# Fitting a nanobody to a bacterial ester cyclase

How can one binder cover oily side chains, pair with exposed backbone and accommodate both signs of charge? This site on a bacterial ester cyclase presents all three problems across its helices, strands and loops.

Target sequence: MMSSSRNAEIVRDYHERVWVLDDLTAIDEHWSPSASVAVTGFDSSTLDAIRADAERYRGAFIDVDAQILDIIAEGDKVALHWRTSGRHVGPYGSVGATGRVITMEGMDIFRLADGLIVDCQSLWDGLSVYEQLGVLQYPE

Starting nanobody: QLQLVESGGGLVQAGGSMRLSCAASGSISGYLTGWHRQAPGKQRELVAAIFDGKTYYDDSVKGRFTISRDNTKNTVYLQMNSLKVEDTAVYYCARENVYGPEFLYWGQGTQVTVSS

Predicted structure:
């Protein structure tokens, strides 16, 4: 039985459809309706929040290059190492367009049950985005 | 529900000083807080921001404005010195979670008017 290999295929399909193909129907297809998501310790408890994040990114950035750097599956978990770049041309949170090119990199750990994503822990440095946009710096 | 209340605005003569306050009903630790301003007929622009020890200032206010915070009062301040007529605007505070857009909150704004 190759359930962890199938789990990796599911996560890859989800990531590519959402972030490369701009196909948000993959969210409803691959995620359990009751799934939970946490980003660097902040809970984001609904699929509406996942969809809003994808829409926010696509509204703020163009020339998007979304890459899977590595994907590892074991048991009911899949670890995904990703890198995404884009040029800032629309509002990102409270920050209006800057024209800057931003590169983000992070890791997600998905847990799957019965072929559906039921849990995701995402770890990436959200402050780095604001620093690259030129709106934060350490004073000392 | 989180609320942000700006205060401290009003009328001031050019060259004067004023301090704005943005009081939050909950913790400000771990969030980006920014002061934005919007003059009539202009787009809202980010003036200053703070996250923990990191700060930002727009070039038009560097050396004149200082952003600071008091975590015990859940309040962020904007000290505005050497005010110019072009600083006239409604000043808004915004607070957002840097990891997701669903926690962006705006205050209702406070008017700052700088007279010549």
């Amino acid at each position: 039985m190759m359930s962890s290999s199938r789990n990796a295929e599911i996560v890859r399909d989800y990531h590519e459809r959402v972030w490369v193909l701009d196909d948000l129907t993959a969210i409803d297809e691959h995620w359990s309706p009751s799934a939970s998501v946490a980003v660097t310790g902040f809970d984001s408890s609904t699929l509406d929040a996942i969809r809003a994040d994808a829409e926010r990114y696509r509204g703020a950035f163009i020339d998007v290059d979304a890459q899977i750097l590595d994907i590892i599956a074991e048991g009911d978990k899949v670890a995904l190492h990703w890198r995404t770049s884009g040029r800032h041309v629309g509002p990102y949170g409270s920050v209006g367009a800057t024209g800057r090119v931003i590169t983000m990199e992070g890791m997600d750990i998905f847990r799957l049950a019965d072929g559906l994503i039921v849990d995701c822990q995402s770890l990436w440095d959200g402050l780095s985005v604001y620093e690259q946009l030129g709106v934060l710096q350490y004073p000392e | 529900q989180l609320q942000l209340v700006e205060s401290g605005g009003g009328l001031v003569q050019a060259g004067g000083s004023m301090r704005l306050s943005c009081a939050a009903s909950g913790s400000i630790s771990g969030y980006l807080t920014g002061w934005h301003r919007q003059a009539p007929g202009k787009q809202r622009e980010l003036v200053a921001a703070i996250f923990d020890g990191k700060t930002y200032y727009d070039d038009s206010v560097k050396g004149r404005f200082t952003i600071s915070r008091d975590n015990t009062k859940n309040t962020v301040y904007l000290q505005m010195n050497s005010l110019k007529v072009e600083d006239t605007a409604v000043y808004y505070c915004a607070r957002e979670n840097v990891y997701g857009p669903e926690f962006l909150y705006w205050g209702q704004g406070t008017q700052v008017t700088v007279s010549s």

All structures here are modelled, and their effects on binding are computed rather than measured. Residues are numbered sequentially along each chain, without an antibody numbering scheme. Every change is in the nanobody, and each mutant is built on and compared with the working design, the best so far.

## Mutant 1

Is predicted binding better after T55→L and N97→V? No, it is worse. T55 in CDR2 pairs its backbone with that of target Q137, while N97 in CDR3 grazes target F42 and Y130. Both become hydrophobic, but the mutant cannot be placed reliably, so neither change can be singled out.

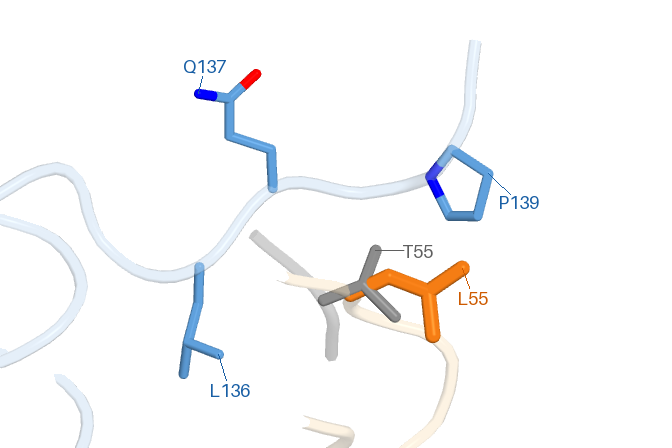
T55→L beside target L136, Q137 and P139, with the old side chain gray, the new one orange and the target's residues blue. In every panel, a dashed line is a polar contact in that particular model; the text counts only contacts that most of the models share.

## Mutant 2

What do Y56→H and E96→L do to computed affinity? They lower it greatly. Y56 rests on target G134 and V135, and E96 hydrogen-bonds to target S94 and Y130. The pair shrinks a ring and removes a carboxylate, but without a trustworthy pose the cause stays open.

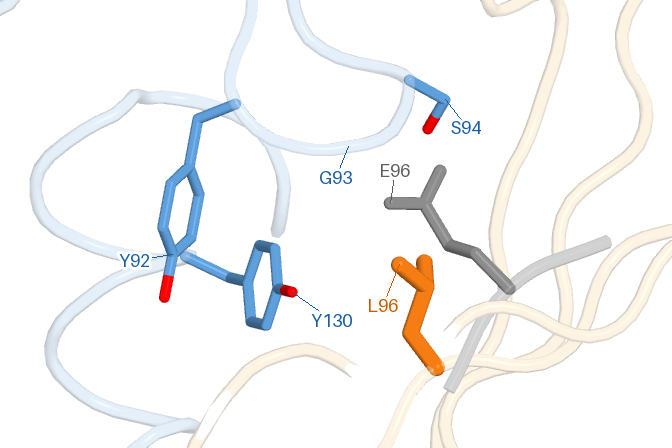
E96→L near target Y92, G93, S94 and Y130.

## Mutant 3

Should G53→W with L104→T be avoided? Yes, predicted binding drops. G53 skims target Q137 to P139, and L104 lies against target G93 and S94. Added bulk or lost packing could be responsible, though the modelled complex is too uncertain to tell.

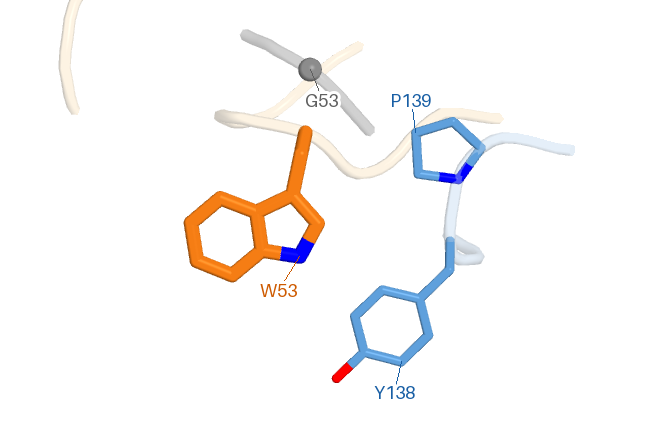
G53→W near target Y138 and P139.

## Mutant 4

Is modelled binding better after F51→W? No, it is about the same. Either ring covers target L127 and L136, suggesting that phenylalanine already suffices for this hydrophobic patch. Binder K54 gains a hydrogen bond to target Y138 without evident benefit. The start remains the working design.

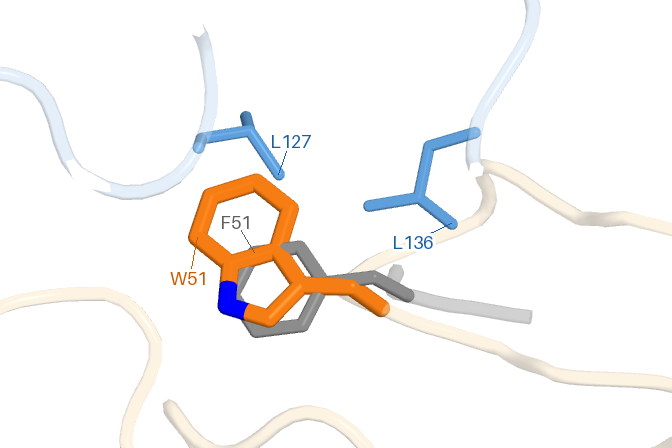
F51→W beside target L127 and L136.

## Mutant 5

What happens to predicted affinity with Y99→F and G100→E? It falls sharply. Y99 contacts target T40, W124 and G126, while G100 has no steady partner. Losing the hydroxyl might matter, as might placing an acid near target D53, but no dependable pose emerges to distinguish them.

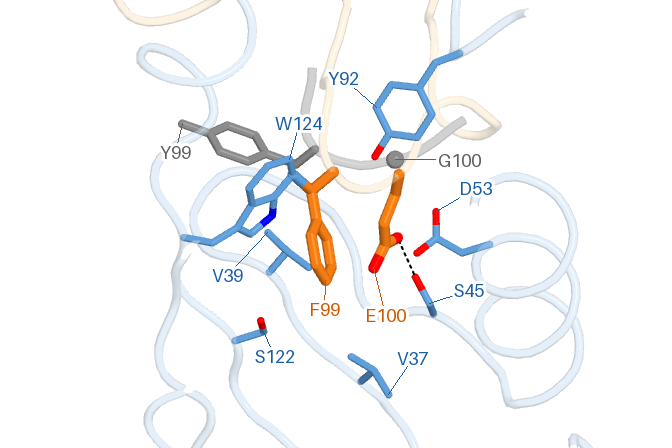
Y99→F and G100→E near target V39, S45, D53 and W124.

## Mutant 6

Should G53→E with T55→I be avoided? No, the pair boosts predicted binding. E53 packs against target Y138, which glycine only brushes, and I55 keeps the backbone hydrogen bond to target Q137. The added packing is a plausible cause, although this mutant alone cannot separate the changes. Both enter the working design.

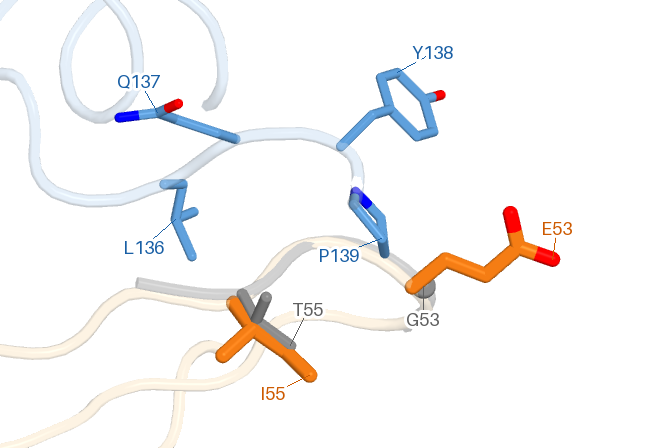
G53→E and T55→I along target L136 to P139.

## Mutant 7

Does computed binding improve after G100→R? Yes, it does. Glycine makes only glancing contact with target D53 and R56. Arginine reaches target V39 and hydrogen-bonds to target S45, so its long stem and polar tip both appear useful.

Nearby, binder P101 gains contact with target Y92, and binder E102 forms a salt bridge with target R56 while approaching the like-charged D53. R100 is carried forward.

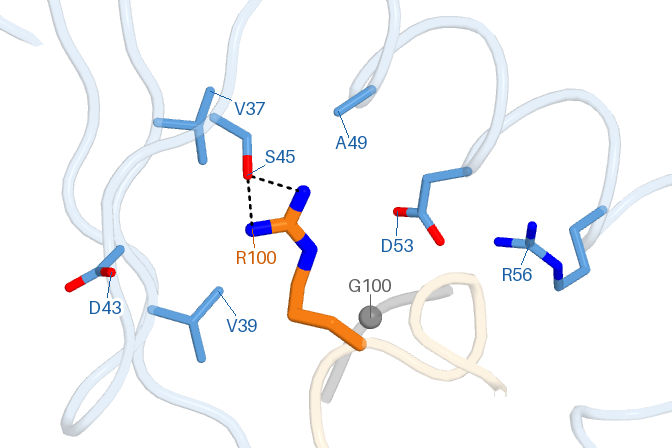
G100→R among target V39, S45, D53 and R56.

## Mutant 8

What does E96→V do to expected affinity? It leaves it about unchanged. Valine still touches target Y130 but gives up glutamate's hydrogen bonds to target S94 and Y130. Other bonds may compensate, since binder H36 gains one to target S94 and binder R100 gains one to the backbone of target D43. The working design keeps E96.

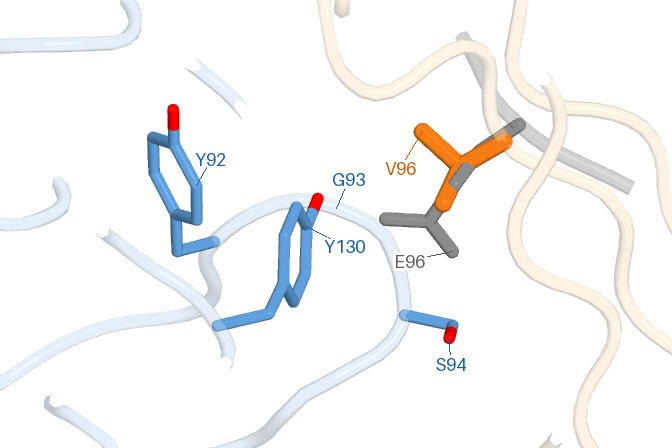
E96→V near target G93, S94 and Y130.

## Mutant 9

Should the reversal I55→T be avoided? Not necessarily, as it is predicted to be neutral. Both residues bond to target Q137 through the backbone, which needs no particular side chain. This points to G53→E as the useful change in mutant 6. I55 stays.

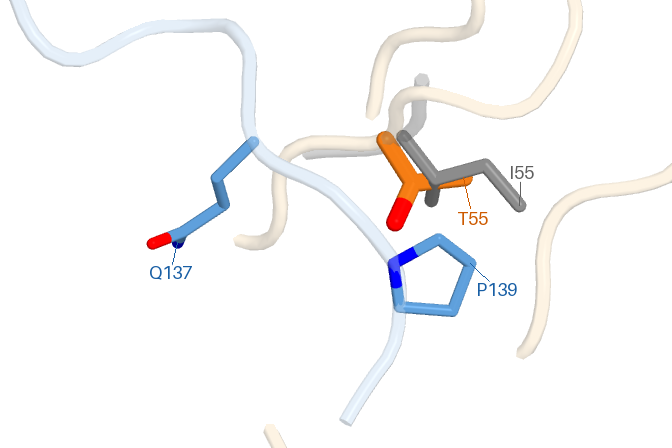
I55→T beside target Q137 and P139.

## Mutant 10

Is predicted binding stronger after Y31→N and I55→L? No, it is much the same. N31 loses tyrosine's contact with target F42, while L55 keeps the backbone bond to target Q137 and adds packing on target P139. These effects may be small or may cancel. Neither change is kept.

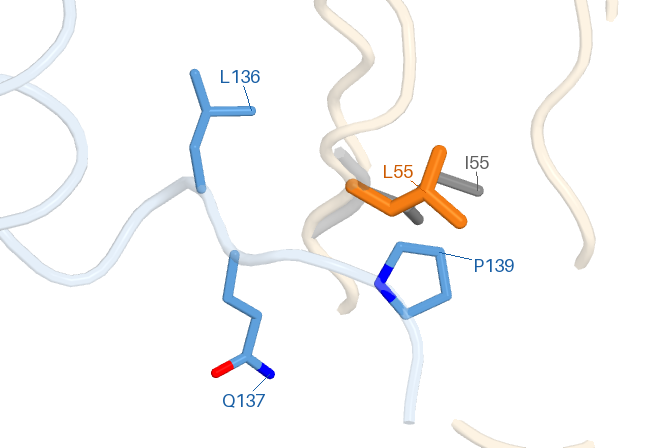
I55→L beside target L136, Q137 and P139.

## Mutant 11

How do T33→M and R100→F affect modelled affinity? They lower it. Position 33 has no steady target contact in either form. F100 still meets target V39 but cannot hydrogen-bond to target S45, and binder Y99 loses a backbone hydrogen bond to target W124. Losing arginine's polar tip is the likelier cause, though it is not isolated here.

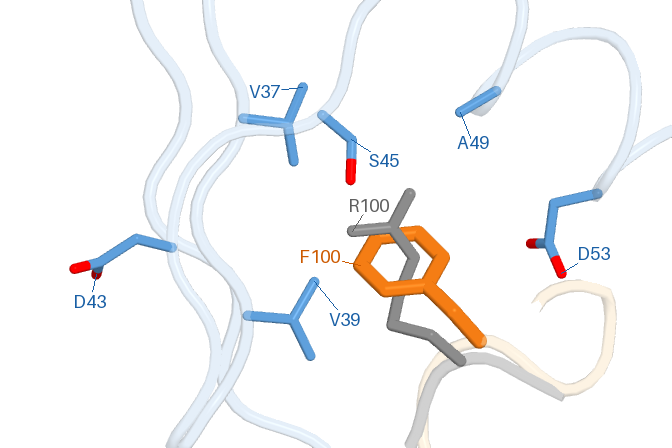
R100→F among target V39, S45 and D53.

## Mutant 12

Is E102→Q a change to avoid? Not necessarily, because computed binding holds level. Glutamine replaces repulsion from target D53 with a hydrogen bond, and binder R100 gains a salt bridge to that aspartate. However, the bridge from E102 to target R56 disappears, perhaps offsetting the gains. The working design is unchanged.

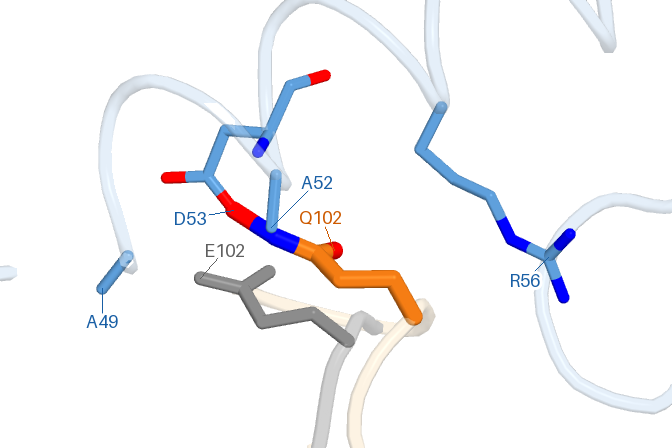
E102→Q beside target A52, D53 and R56.

## Mutant 13

Is binding expected to be better after Y99→I and P101→F? No, it is far worse. Y99 lies against target V39, F42 and G126, and P101 against target R56 and Y92. Replacing a broad ring and a rigid proline could reshape CDR3, but the mutant has no credible pose to confirm this.

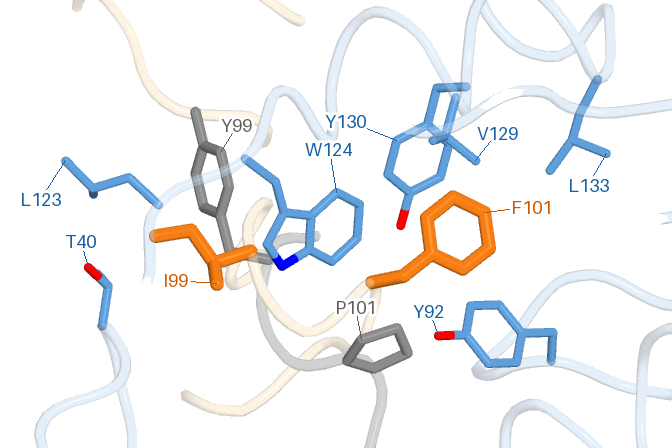
Y99→I and P101→F near target T40, Y92, W124 and Y130.

## Mutant 14

What does F51→Y do to predicted affinity? It leaves it essentially as it is. The ring still sits on target L127 and L136, and the added hydroxyl finds no bonding partner on the target. F51 stays.

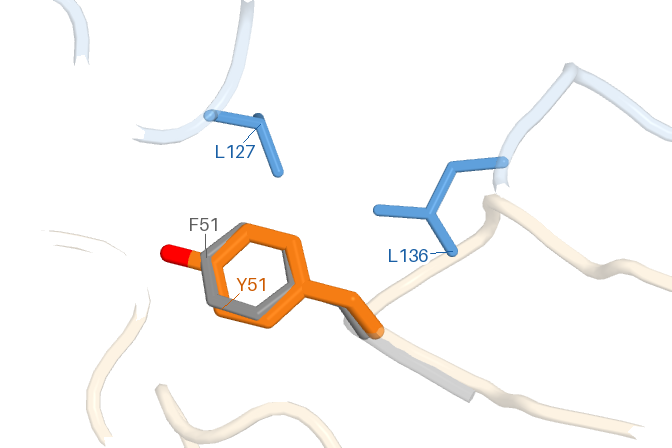
F51→Y beside target L127 and L136.

## Mutant 15

Should E102→S with F103→D be avoided? No, modelled binding improves. S102 gives up the salt bridge to target R56 but fits against target A52 and D53, making side-chain and backbone hydrogen bonds with the aspartate. Binder R100 also forms a salt bridge to it. Position 103 remains peripheral, grazing target D53 in place of S45.

A small neutral donor probably suits this helix. Yet glutamine also removes the repulsion, with no net gain, so serine's fit or an indirect effect of D103 may make the difference. Both changes join the working design.

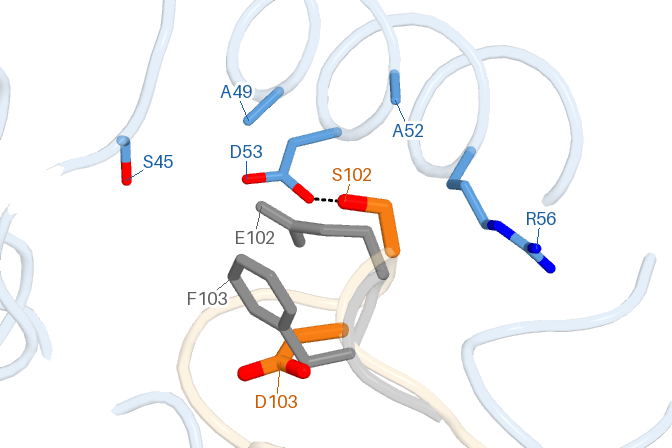
E102→S and F103→D near target S45, A52, D53 and R56.

## Mutant 16

Is computed binding better after T33→N and K54→L? No, it is about equal. Position 33 again has no lasting contact. L54 trades lysine's salt bridge with target E131 for hydrophobic contact with target L127, while still lying along target L136 to Y138. The exchange appears even, and neither change is kept.

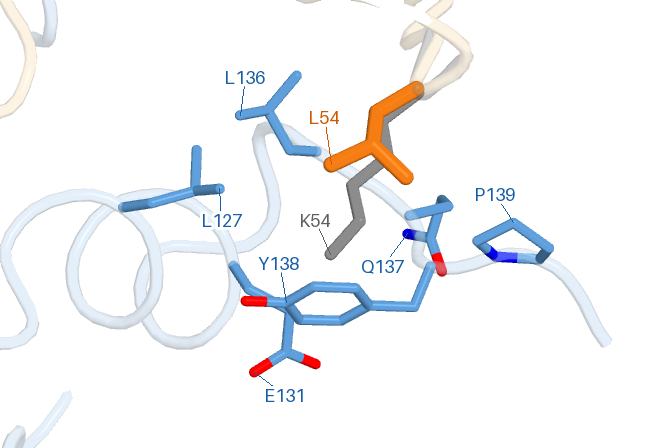
K54→L among target L127, E131, L136 and Y138.

## Mutant 17

What do N97→Y and P101→H do to predicted affinity? They reduce it greatly. Y97 keeps contact with target F42 and bonds to the backbone of target T40. H101 bonds to target G93 and Y130 but loses proline's packing on target D53 and R56.

Meanwhile, binder Y31 and Y99 both lose target F42, and Y99 loses its backbone bond to target W124. The larger residues seem to disturb the loop's fit more than their new hydrogen bonds can repay.

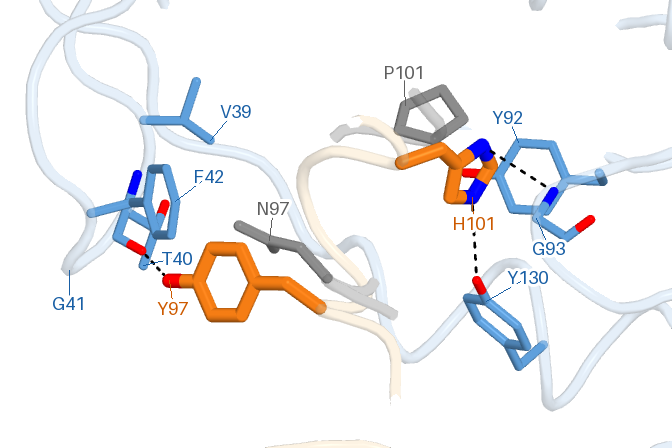
N97→Y and P101→H near target T40, F42, G93 and Y130.

## What the target asks of a binder

Mutant 15 is the best overall. It carries G53→E, T55→I, G100→R, E102→S and F103→D, and is predicted to bind far better than the start.

Final sequence: QLQLVESGGGLVQAGGSMRLSCAASGSISGYLTGWHRQAPGKQRELVAAIFDEKIYYDDSVKGRFTISRDNTKNTVYLQMNSLKVEDTAVYYCARENVYRPSDLYWGQGTQVTVSS

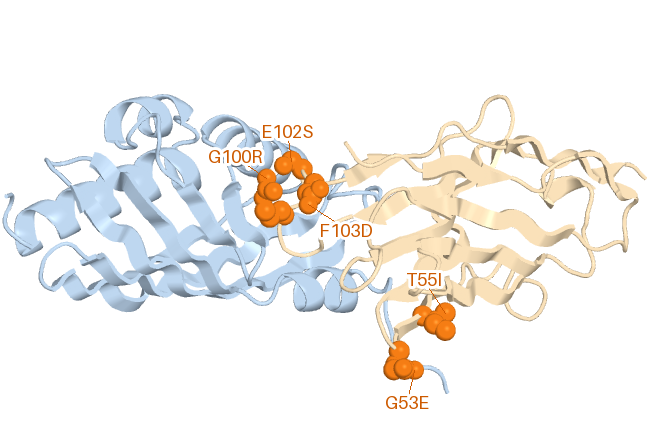
The final complex, with the target pale blue, the binder pale orange and side chains that differ from the start as orange spheres.

In CDR2, the predictions favor an aromatic ring at 51 over target L127 and L136, glutamate at 53 against target Y138, and backbone pairing between 55 and target Q137. Threonine, isoleucine and leucine all serve at 55, and lysine or leucine at 54.

In CDR3, they favor keeping N97, V98, Y99 and P101 against the surface formed by target F42, Y92, W124 and G126. Position 96 accepts glutamate or valine against target Y130. Around target D53, the preferred combination is arginine at 100 and serine at 102, accompanied by aspartate at 103.

The predictions discourage enlarging 97 and 101 together, replacing Y99 and P101 together, and pairing Y56→H with E96→L. They also argue against an acid or a nonpolar ring at 100 and tryptophan at 53, though each of those warnings rests on a mutant with two changes.